Editing a nanobody against the Cryptosporidium AP complex sigma subunit

The starting design is a 115-residue nanobody that sits against helices and neighbouring loops of the Cryptosporidium AP complex subunit sigma. All structures and outcomes here are computed, and none has been tested experimentally.

Target: MIHFLLLQNIKGRTRFARWYTILTYKERKYLEEEIQIKIANIENQNISYFNIGNKKIVYKRFSNIYIIVGIDNNDNYLFASCLIQLIAEITQKRLQRISEIDIVYQSKRFSAIIDEIVMGGEVIDTSIPNILKRLRYI

Starting nanobody: EVQLVESGGGLVQAGESLRLSCAASGSSRRPSLFGWYRQPPGKQREGVAAILLDIPADYAESVKGRFAISKANAKNTVYLQMNSLRPEDTAVYYCKVIVRRRSYWGQGTQVTVSS

In silico complex, binder last:
């Protein structure tokens, strides 16, 4: 199960969030803060993961942002790695660039991309052609 | 209703190769995710490789360059080619697929690599 999806800039500011499990505001802030700290300590790796409590945090850097996915601790981080790459590829095709500025200015379009791939913490579609076809009318 | 049939495990010597396969049946929908996991003796299950429909595969660092995941979409089958095997690759290997938000696991196949 996917617990959340975040985008953080390289300074650790969260620019996009989807929370698929019920968390209090305090728990969300704790996770965002811990994630930024841990990424800052292990940056310079292509793709990486780490644990926070009972969650596995998987991330990848694109330009000046990180795409970050929280999954169950006992799940395969490589699935989340592939999912991050899928999100990046569709975002590149749809928004022309994967960058903080483009995602912030086109946040509704980016949100639509995420909602075509993940619903309720579950992956619902991974077909790039099918996803792009549905996004054409949004 | 989805059934996974794993095969290809066995006993081999270090430096040799094995090819595992996992065939998914019992669903009209194509799997959205395929993955291989392994459980070494006395250790927790760990991810080995994963592949989506249209995204290049990803691998655990310990197997990059030695293992290759591939799929035959017409057969709903995923393969794990394991080259240059080492004693530390000894484990029970499991296939996992996701179809319609449900995860299905294979029964596991033993791979034993002797020195």
């Amino acid at each position: 199960m996917i617990h959340f999806l975040l985008l953080q800039n390289i300074k650790g500011r969260t620019r996009f969030a989807r929370w698929y499990t019920i968390l209090t505001y305090k728990e969300r802030k704790y996770l965002e803060e811990e994630i930024q700290i841990k990424i800052a300590n292990i940056e310079n790796q292509n793709i990486s993961y780490f644990n926070i409590g009972n969650k596995k945090i998987v991330y990848k850097r694109f330009s000046n942002i990180y795409i970050i996915v929280g999954i169950d601790n006992n799940d395969n981080y490589l699935f989340a790695s592939c999912l991050i790459q899928l999100i990046a590829e569709i975002t590149q095709k749809r928004l022309q660039r994967i960058s903080e500025i483009d995602i912030v200015y086109q946040s509704k379009r980016f949100s639509a991309i995420i909602d075509e791939i993940v619903m309720g913490g579950e992956v619902i579609d991974t077909s790039i052609p099918n996803i792009l076809k549905r996004l054409r009318y949004i | 209703e989805v059934q996974l049939v794993e095969s290809g495990g066995g006993l081999v010597q270090a430096g040799e190769s094995l090819r595992l396969s996992c065939a998914a049946s019992g669903s009209s929908r194509r799997p959205s995710l395929f993955g291989w996991y392994r459980q070494p003796p006395g250790k927790q299950r760990e991810g080995v490789a994963a592949i989506l429909l249209d995204i290049p595969a990803d691998y655990a660092e310990s197997v990059k360059g030695r293992f290759a995941i591939s799929k035959a979409n017409a057969k709903n089958t995923v393969y794990l080619q394991m080259n240059s095997l080492r004693p530390e690759d000894t484990a029970v290997y499991y296939c996992k697929v996701i179809v319609r938000r449900r995860s299905y696991w294979g029964q596991g196949t033993q791979v034993t690599v002797s020195s």

Numbering is sequential along each chain and follows no antibody scheme. The nanobody's CDR2 covers a target helix running through Leu78, Cys82 and Leu86, while CDR1 and CDR3 reach the target loop around Ile124 and Thr126. Binder Tyr37 and Lys96 make polar contacts with target Asp75. Each trial edits the nanobody and is compared with the reference, the best design so far.

Trial 1 combines p.Leu52Trp and p.Tyr59Phe in CDR2. Leu52 rests on target Cys82, Leu86 and Thr126, while Tyr59 only grazes target Tyr77 and Leu78. The result is far inferior by the score, with no reliable pose. Tryptophan may be too bulky, though the pair cannot establish that.

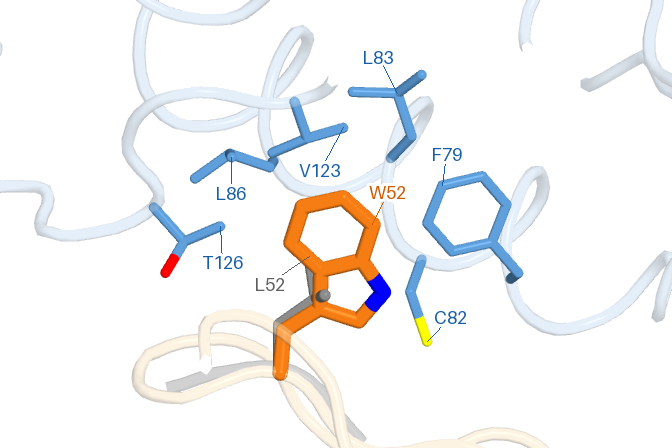
p.Leu52Trp near target Cys82, Leu86 and Thr126, with the old side chain gray, the new one orange and target residues blue. In every panel, a dashed line is a polar contact in that particular model; some don't hold up in repeat predictions, and the text doesn't count them.

Trial 2, p.Leu52Arg, changes the same helix-facing leucine alone. The predicted effect is strongly negative, and the binder finds no dependable placement. A charge is probably costly on this largely nonpolar patch.

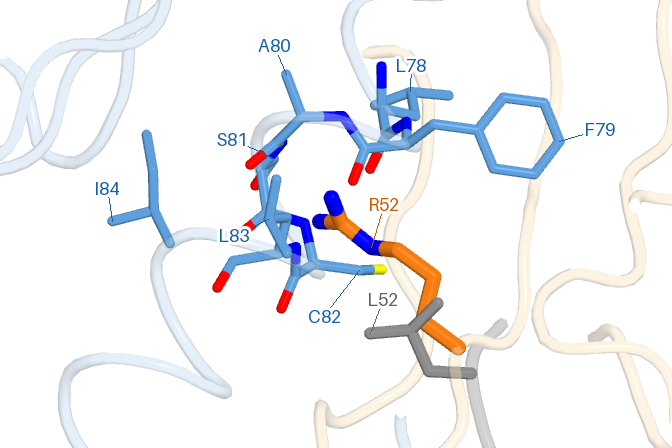
p.Leu52Arg laid onto the earlier pose, near target Phe79, Cys82 and Leu83.

Trial 3 tests p.Tyr59Phe alone, at the fringe of target Tyr77 and Leu78. The predicted effect is neutral. Phenylalanine keeps the same faint contacts, so the hydroxyl seems dispensable and tryptophan likely caused the loss in trial 1.

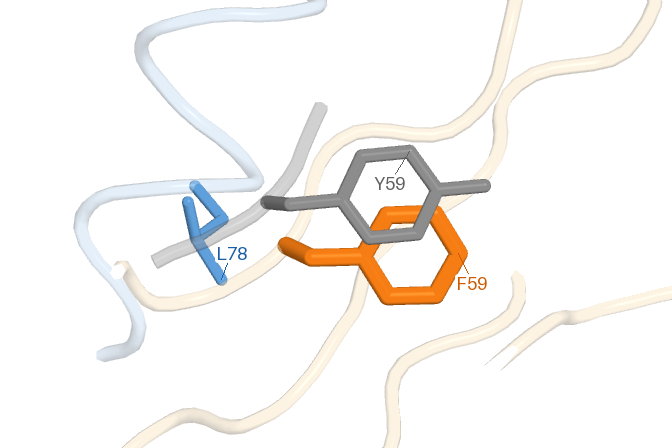
p.Tyr59Phe beside target Leu78.

Trial 4 makes p.Ala50Trp, where CDR2 lies against target Leu78 and Phe79. The variant is far inferior by the score. Its pose is uncertain, plausibly because an indole cannot fit where a methyl group sat.

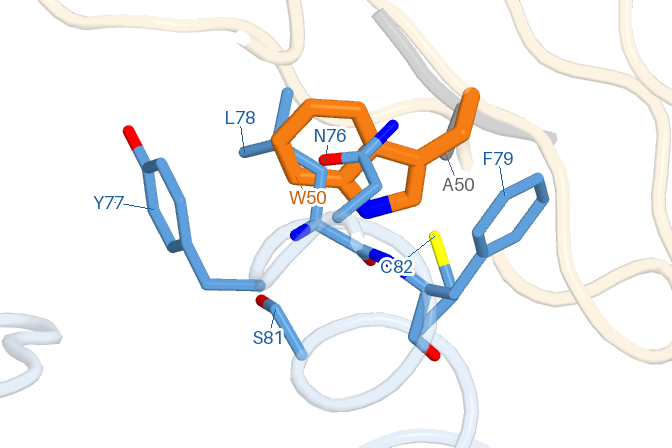
p.Ala50Trp laid onto the earlier pose, near target Leu78 and Phe79.

Trial 5 pairs p.Gly35Ser, at a CDR1 residue brushing target Phe79, with p.Leu52Ile on the Cys82 patch of the target. The predicted effect is negative, and no clear pose emerges. Either the added serine side chain or isoleucine's branching near the backbone could disturb the fit.

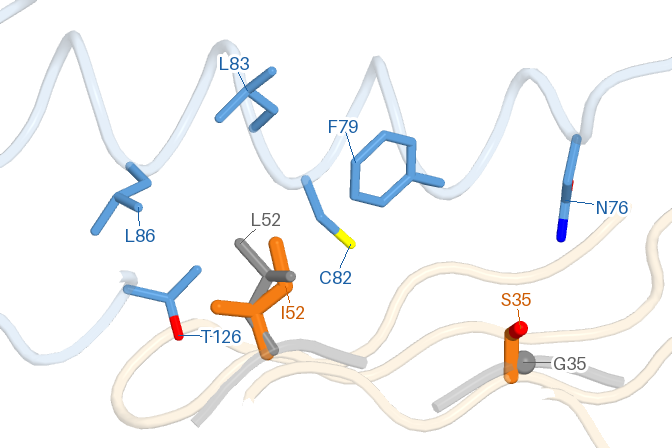
p.Gly35Ser and p.Leu52Ile near target Phe79, Cys82 and Leu86.

Trial 6 introduces p.Ile55Arg in CDR2, where isoleucine contacts target Cys82, Gln85, Leu86 and Glu89. It is inferior by the score and lacks a trustworthy pose. Although arginine could pair with the glutamate, it may cover the neighbouring nonpolar surface poorly.

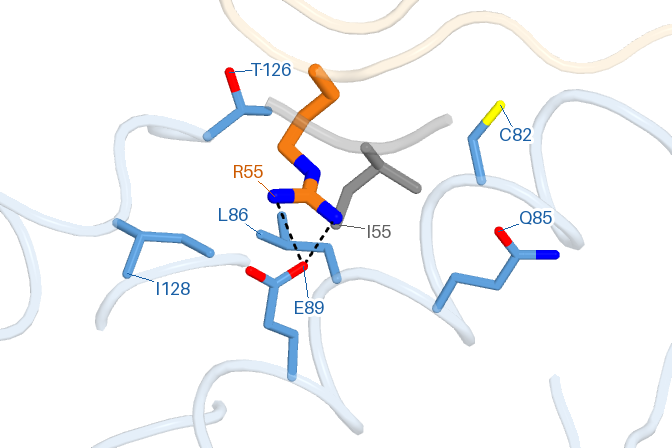
p.Ile55Arg near target Gln85, Leu86 and Glu89.

Trial 7 is p.Phe34Glu, at a CDR1 residue that hardly reaches target Phe79. The score is essentially unchanged. Glutamate makes no lasting target contact, suggesting a peripheral position. Elsewhere, binder Ala49 gains a backbone hydrogen bond to target Asn76, and binder Tyr37 loses its bond to target Asp75.

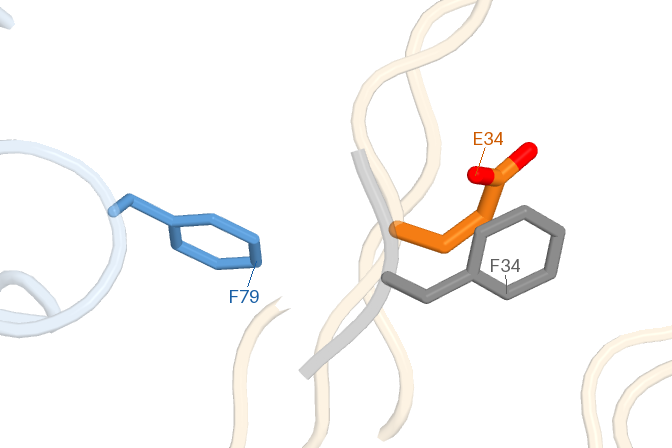
p.Phe34Glu near target Phe79.

Trial 8, p.Asp58Gly, removes a CDR2 side chain that leans on target Leu78 and hydrogen-bonds to target Ser81. The predicted effect is negative. The pose becomes unreliable, perhaps through loss of that polar anchor or added backbone flexibility.

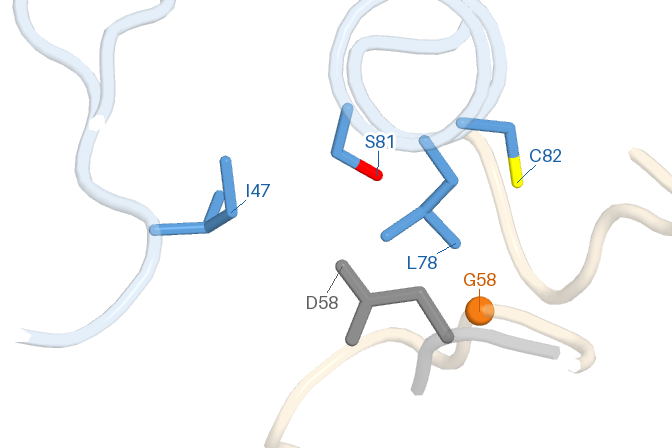
p.Asp58Gly near target Leu78 and Ser81.

Trial 9 joins p.Leu33Phe, on target Phe79 in CDR1, with p.Leu52Met, on target Cys82, Leu86 and Thr126. The pair scores about level with the reference, which stays. Phe33 keeps its partner, and Met52 meets target Phe79, Cys82, Leu83 and Thr126. Binder Ile98 gains contact with Phe79 as Tyr37 and Ala50 lose it. Both replacements are hydrophobic, which probably explains the tolerance.

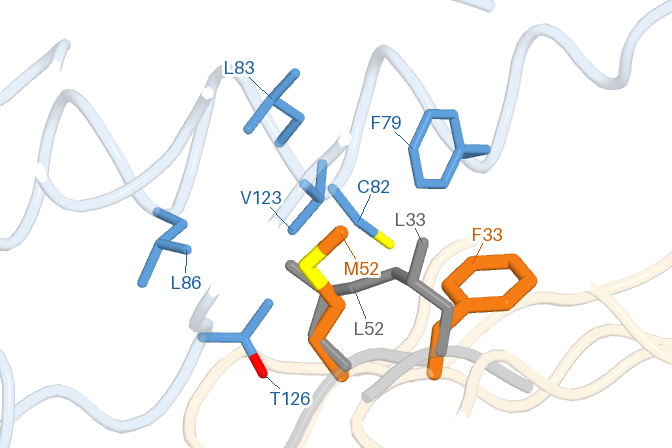
p.Leu33Phe and p.Leu52Met near target Phe79, Cys82 and Leu83.

Trial 10 makes p.Ser32Tyr in CDR1 and p.Ile51Val in CDR2. Ser32 touches target Thr126 and forms a backbone hydrogen bond with it, while Ile51 has no consistent contact. The design is superior by the score, and both edits enter the reference. Tyr32 now lies on target Asp125, Val51 skims target Cys82, and binder Tyr37 leaves target Phe79. The ring may cover the loop better, but neither edit is isolated.

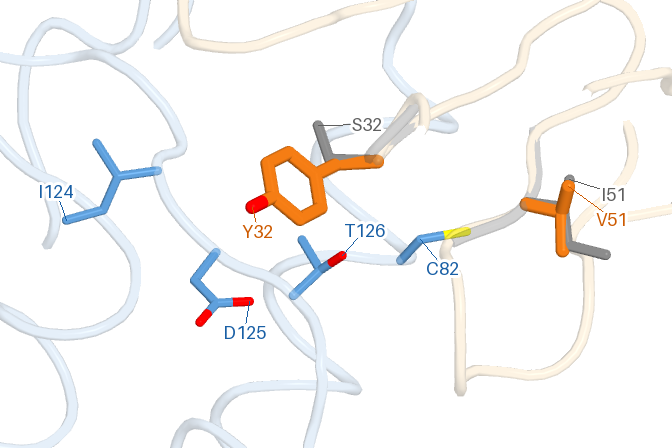
p.Ser32Tyr and p.Ile51Val near target Cys82, Asp125 and Thr126.

Trial 11 tries p.Pro56Asn at a CDR2 residue lightly touching target Cys82 and Glu89. The predicted effect is negative. Asparagine retains only the faint Cys82 contact. So small a change explains little, and proline may instead matter by shaping the loop.

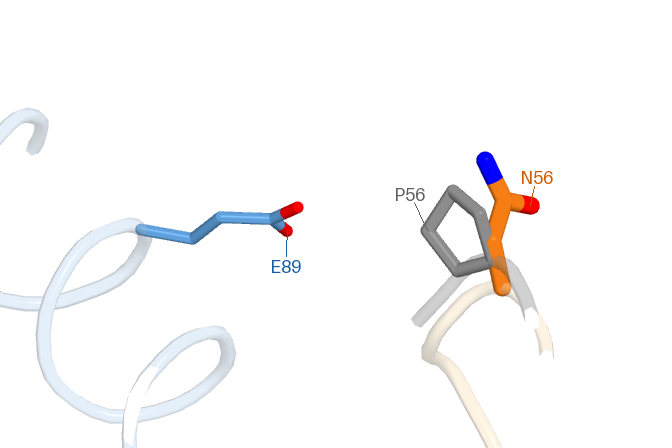
p.Pro56Asn near target Glu89.

Trial 12 combines p.Phe34Val, at the edge of target Phe79, with p.Ala50Val, against target Leu78 and Phe79. By the score, this is inferior. Val34 has no stable contact, and Val50 meets target Leu78 and Cys82. Binder Tyr32 gains packing and a backbone hydrogen bond at target Thr126, while binder Arg101 leaves target Glu122. Since position 34 tolerated glutamate, crowding at 50 is the likelier cause, though unproven.

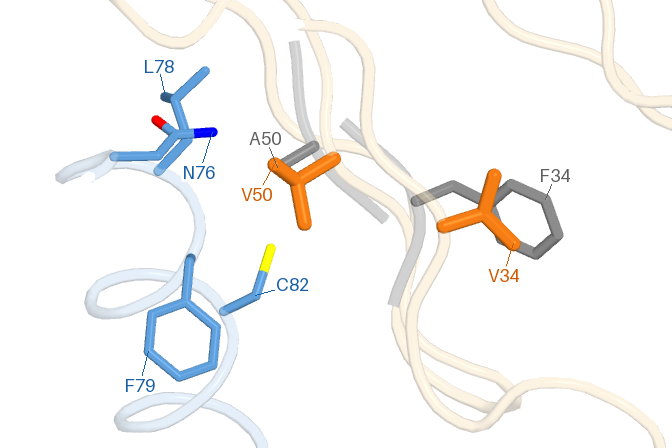
p.Phe34Val and p.Ala50Val near target Leu78, Phe79 and Cys82.

Trial 13 brings p.Leu33Ile and p.Gly35Arg to CDR1. In the reference, Leu33 contacts target Val123, and Gly35 just reaches target Phe79. The predicted effect is strongly negative, leaving no credible pose. Arginine may overfill the space at glycine, but the isoleucine could contribute too.

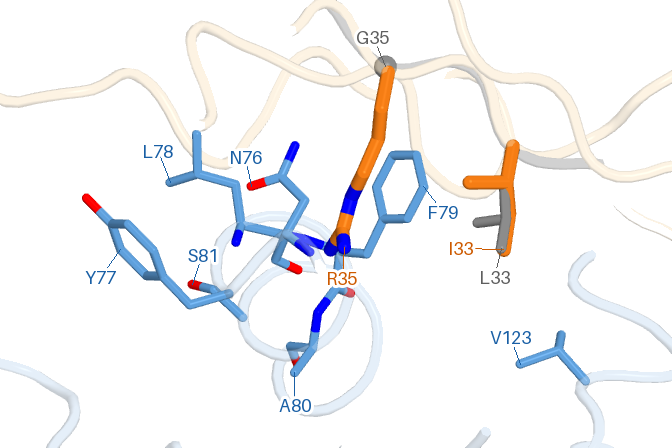
p.Leu33Ile and p.Gly35Arg laid onto the earlier pose, near target Phe79 and Val123.

Trial 14, p.Leu52Gly, strips the side chain from target Cys82, Leu86 and Thr126. The variant is inferior by the score. Gly52 holds no steady contact, although binder Tyr32 gains packing and a backbone hydrogen bond at target Thr126, and Arg101 bonds backbone to backbone with target Val123. These apparently cannot replace the hydrophobic filling.

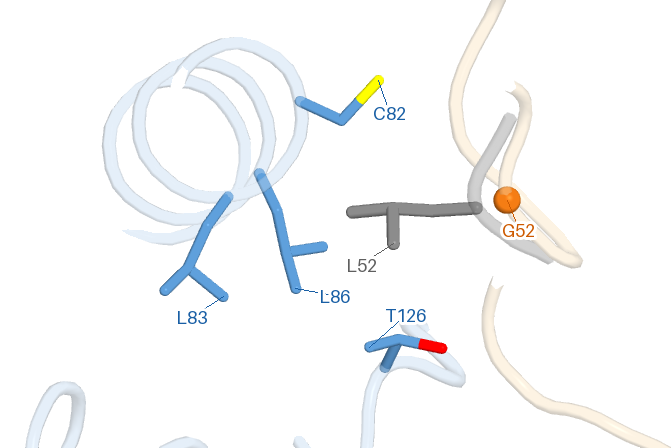
p.Leu52Gly near target Cys82, Leu86 and Thr126.

Trial 15 makes p.Ile55Tyr, where the reference touches target Gln85, Leu86 and Glu89. The design is far superior by the score and becomes the reference. Tyr55 packs against target Gln85, Leu86 and Thr126, and hydrogen-bonds to Glu89 and the backbone of Gln85 and Leu86. The pose shifts: binder Tyr32 gains target Glu122 and Val123, Leu52 trades target Leu86 for Leu83, and Asp54 releases target Ile128. Tyrosine seems to supply polar bonding together with a flat packing surface that arginine lacks.

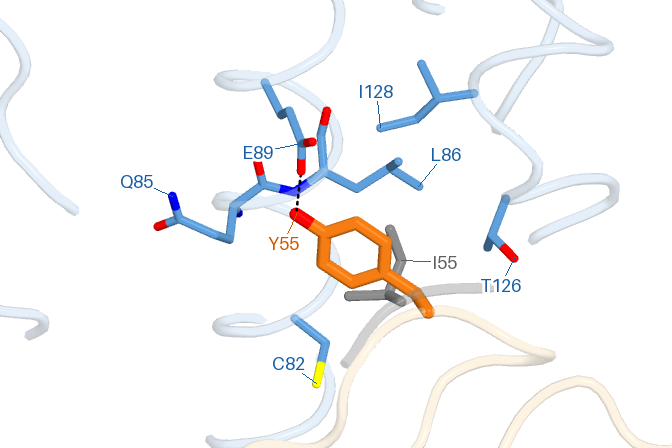
p.Ile55Tyr near target Gln85, Leu86 and Glu89, with the old binder laid onto the new pose.

Trial 16 pairs p.Leu53Val in CDR2 with p.Arg100Gln in CDR3. Leu53 rests on target Val123, Asp125 and Thr126, and Arg100 on target Glu122. The predicted effect is strongly negative, and the placement is uncertain. Shorter reach at 53 or lost charge beside an acidic loop could each be responsible.

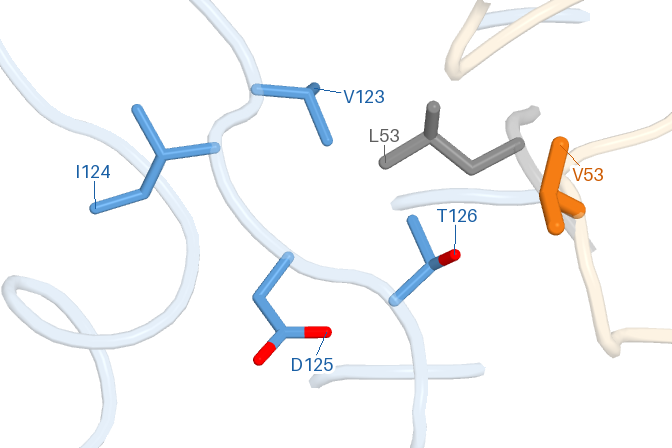
p.Leu53Val near target Val123, Asp125 and Thr126.

Trial 17 combines p.Tyr32Leu and p.Ala50Asn. Tyr32 contacts target Phe79, Glu122 and Val123, while Ala50 sits on target Leu78. The design proves far inferior by the score, without a settled pose. Losing the ring may hurt, as may a larger, polar group at 50.

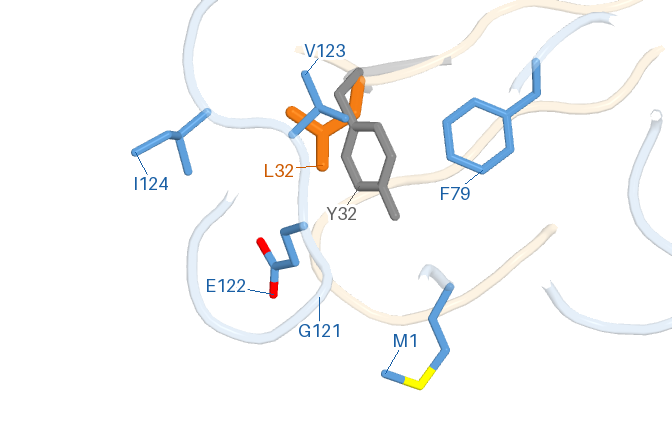
p.Tyr32Leu laid onto the earlier pose, near target Phe79, Glu122 and Val123.

Trial 18 is p.Arg101Asn in CDR3, where arginine touches target Met1 and hydrogen-bonds to the backbone of target Gly120. The predicted effect is positive, and the edit is kept. Asparagine preserves both interactions and adds packing on target Glu122. A compact amide may fit this loop more closely than a long, flexible side chain.

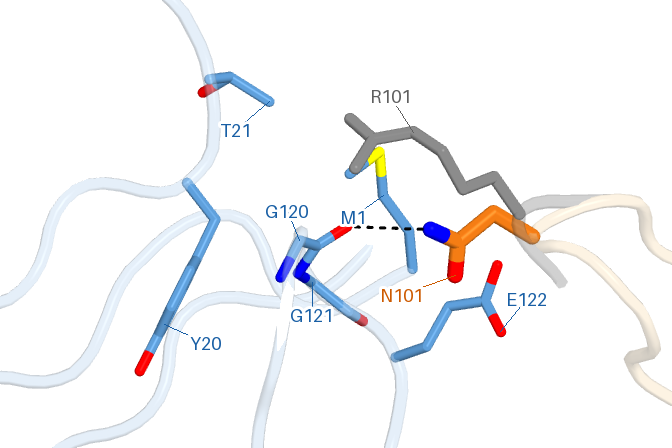
p.Arg101Asn near target Met1, Gly120 and Glu122.

The best design carries p.Ser32Tyr, p.Ile51Val, p.Ile55Tyr and p.Arg101Asn. It is far superior to the start by the score, and its interface is predicted with confidence.

Final nanobody: EVQLVESGGGLVQAGESLRLSCAASGSSRRPYLFGWYRQPPGKQREGVAAVLLDYPADYAESVKGRFAISKANAKNTVYLQMNSLRPEDTAVYYCKVIVRNRSYWGQGTQVTVSS

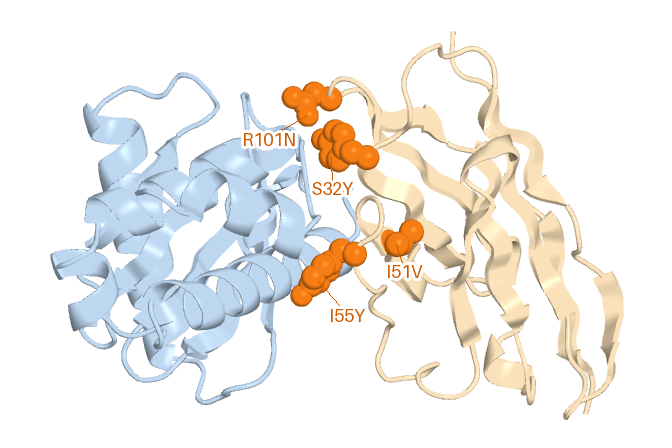
The final complex, with the target pale blue, the binder pale orange and side chains that differ from the start as orange spheres.

Along the target helix, the predictions favor tyrosine at binder position 55, packing and hydrogen-bonding around target Gln85, Leu86 and Glu89. They favor leucine, or possibly methionine, at 52 over target Cys82 and Leu83, a small alanine at 50 against target Leu78, and aspartate at 58 bonding to target Ser81 and Gln85. On the target loop from Gly120 to Thr126, they favor binder Asn101 and, on evidence from paired edits only, Tyr32, Leu53 and Arg100. Binder Leu33 and Ile98 cover target Phe79, while Tyr37 and Lys96 hold target Asn76 and Asp75, though of these binder residues only Leu33 was varied.

The predictions argue against arginine at binder positions 52 or 55, bulk at 50 or 52, glycine at 52 or 58, and asparagine in place of Pro56. Enlarging Gly35 also looks risky, although it was never tried alone.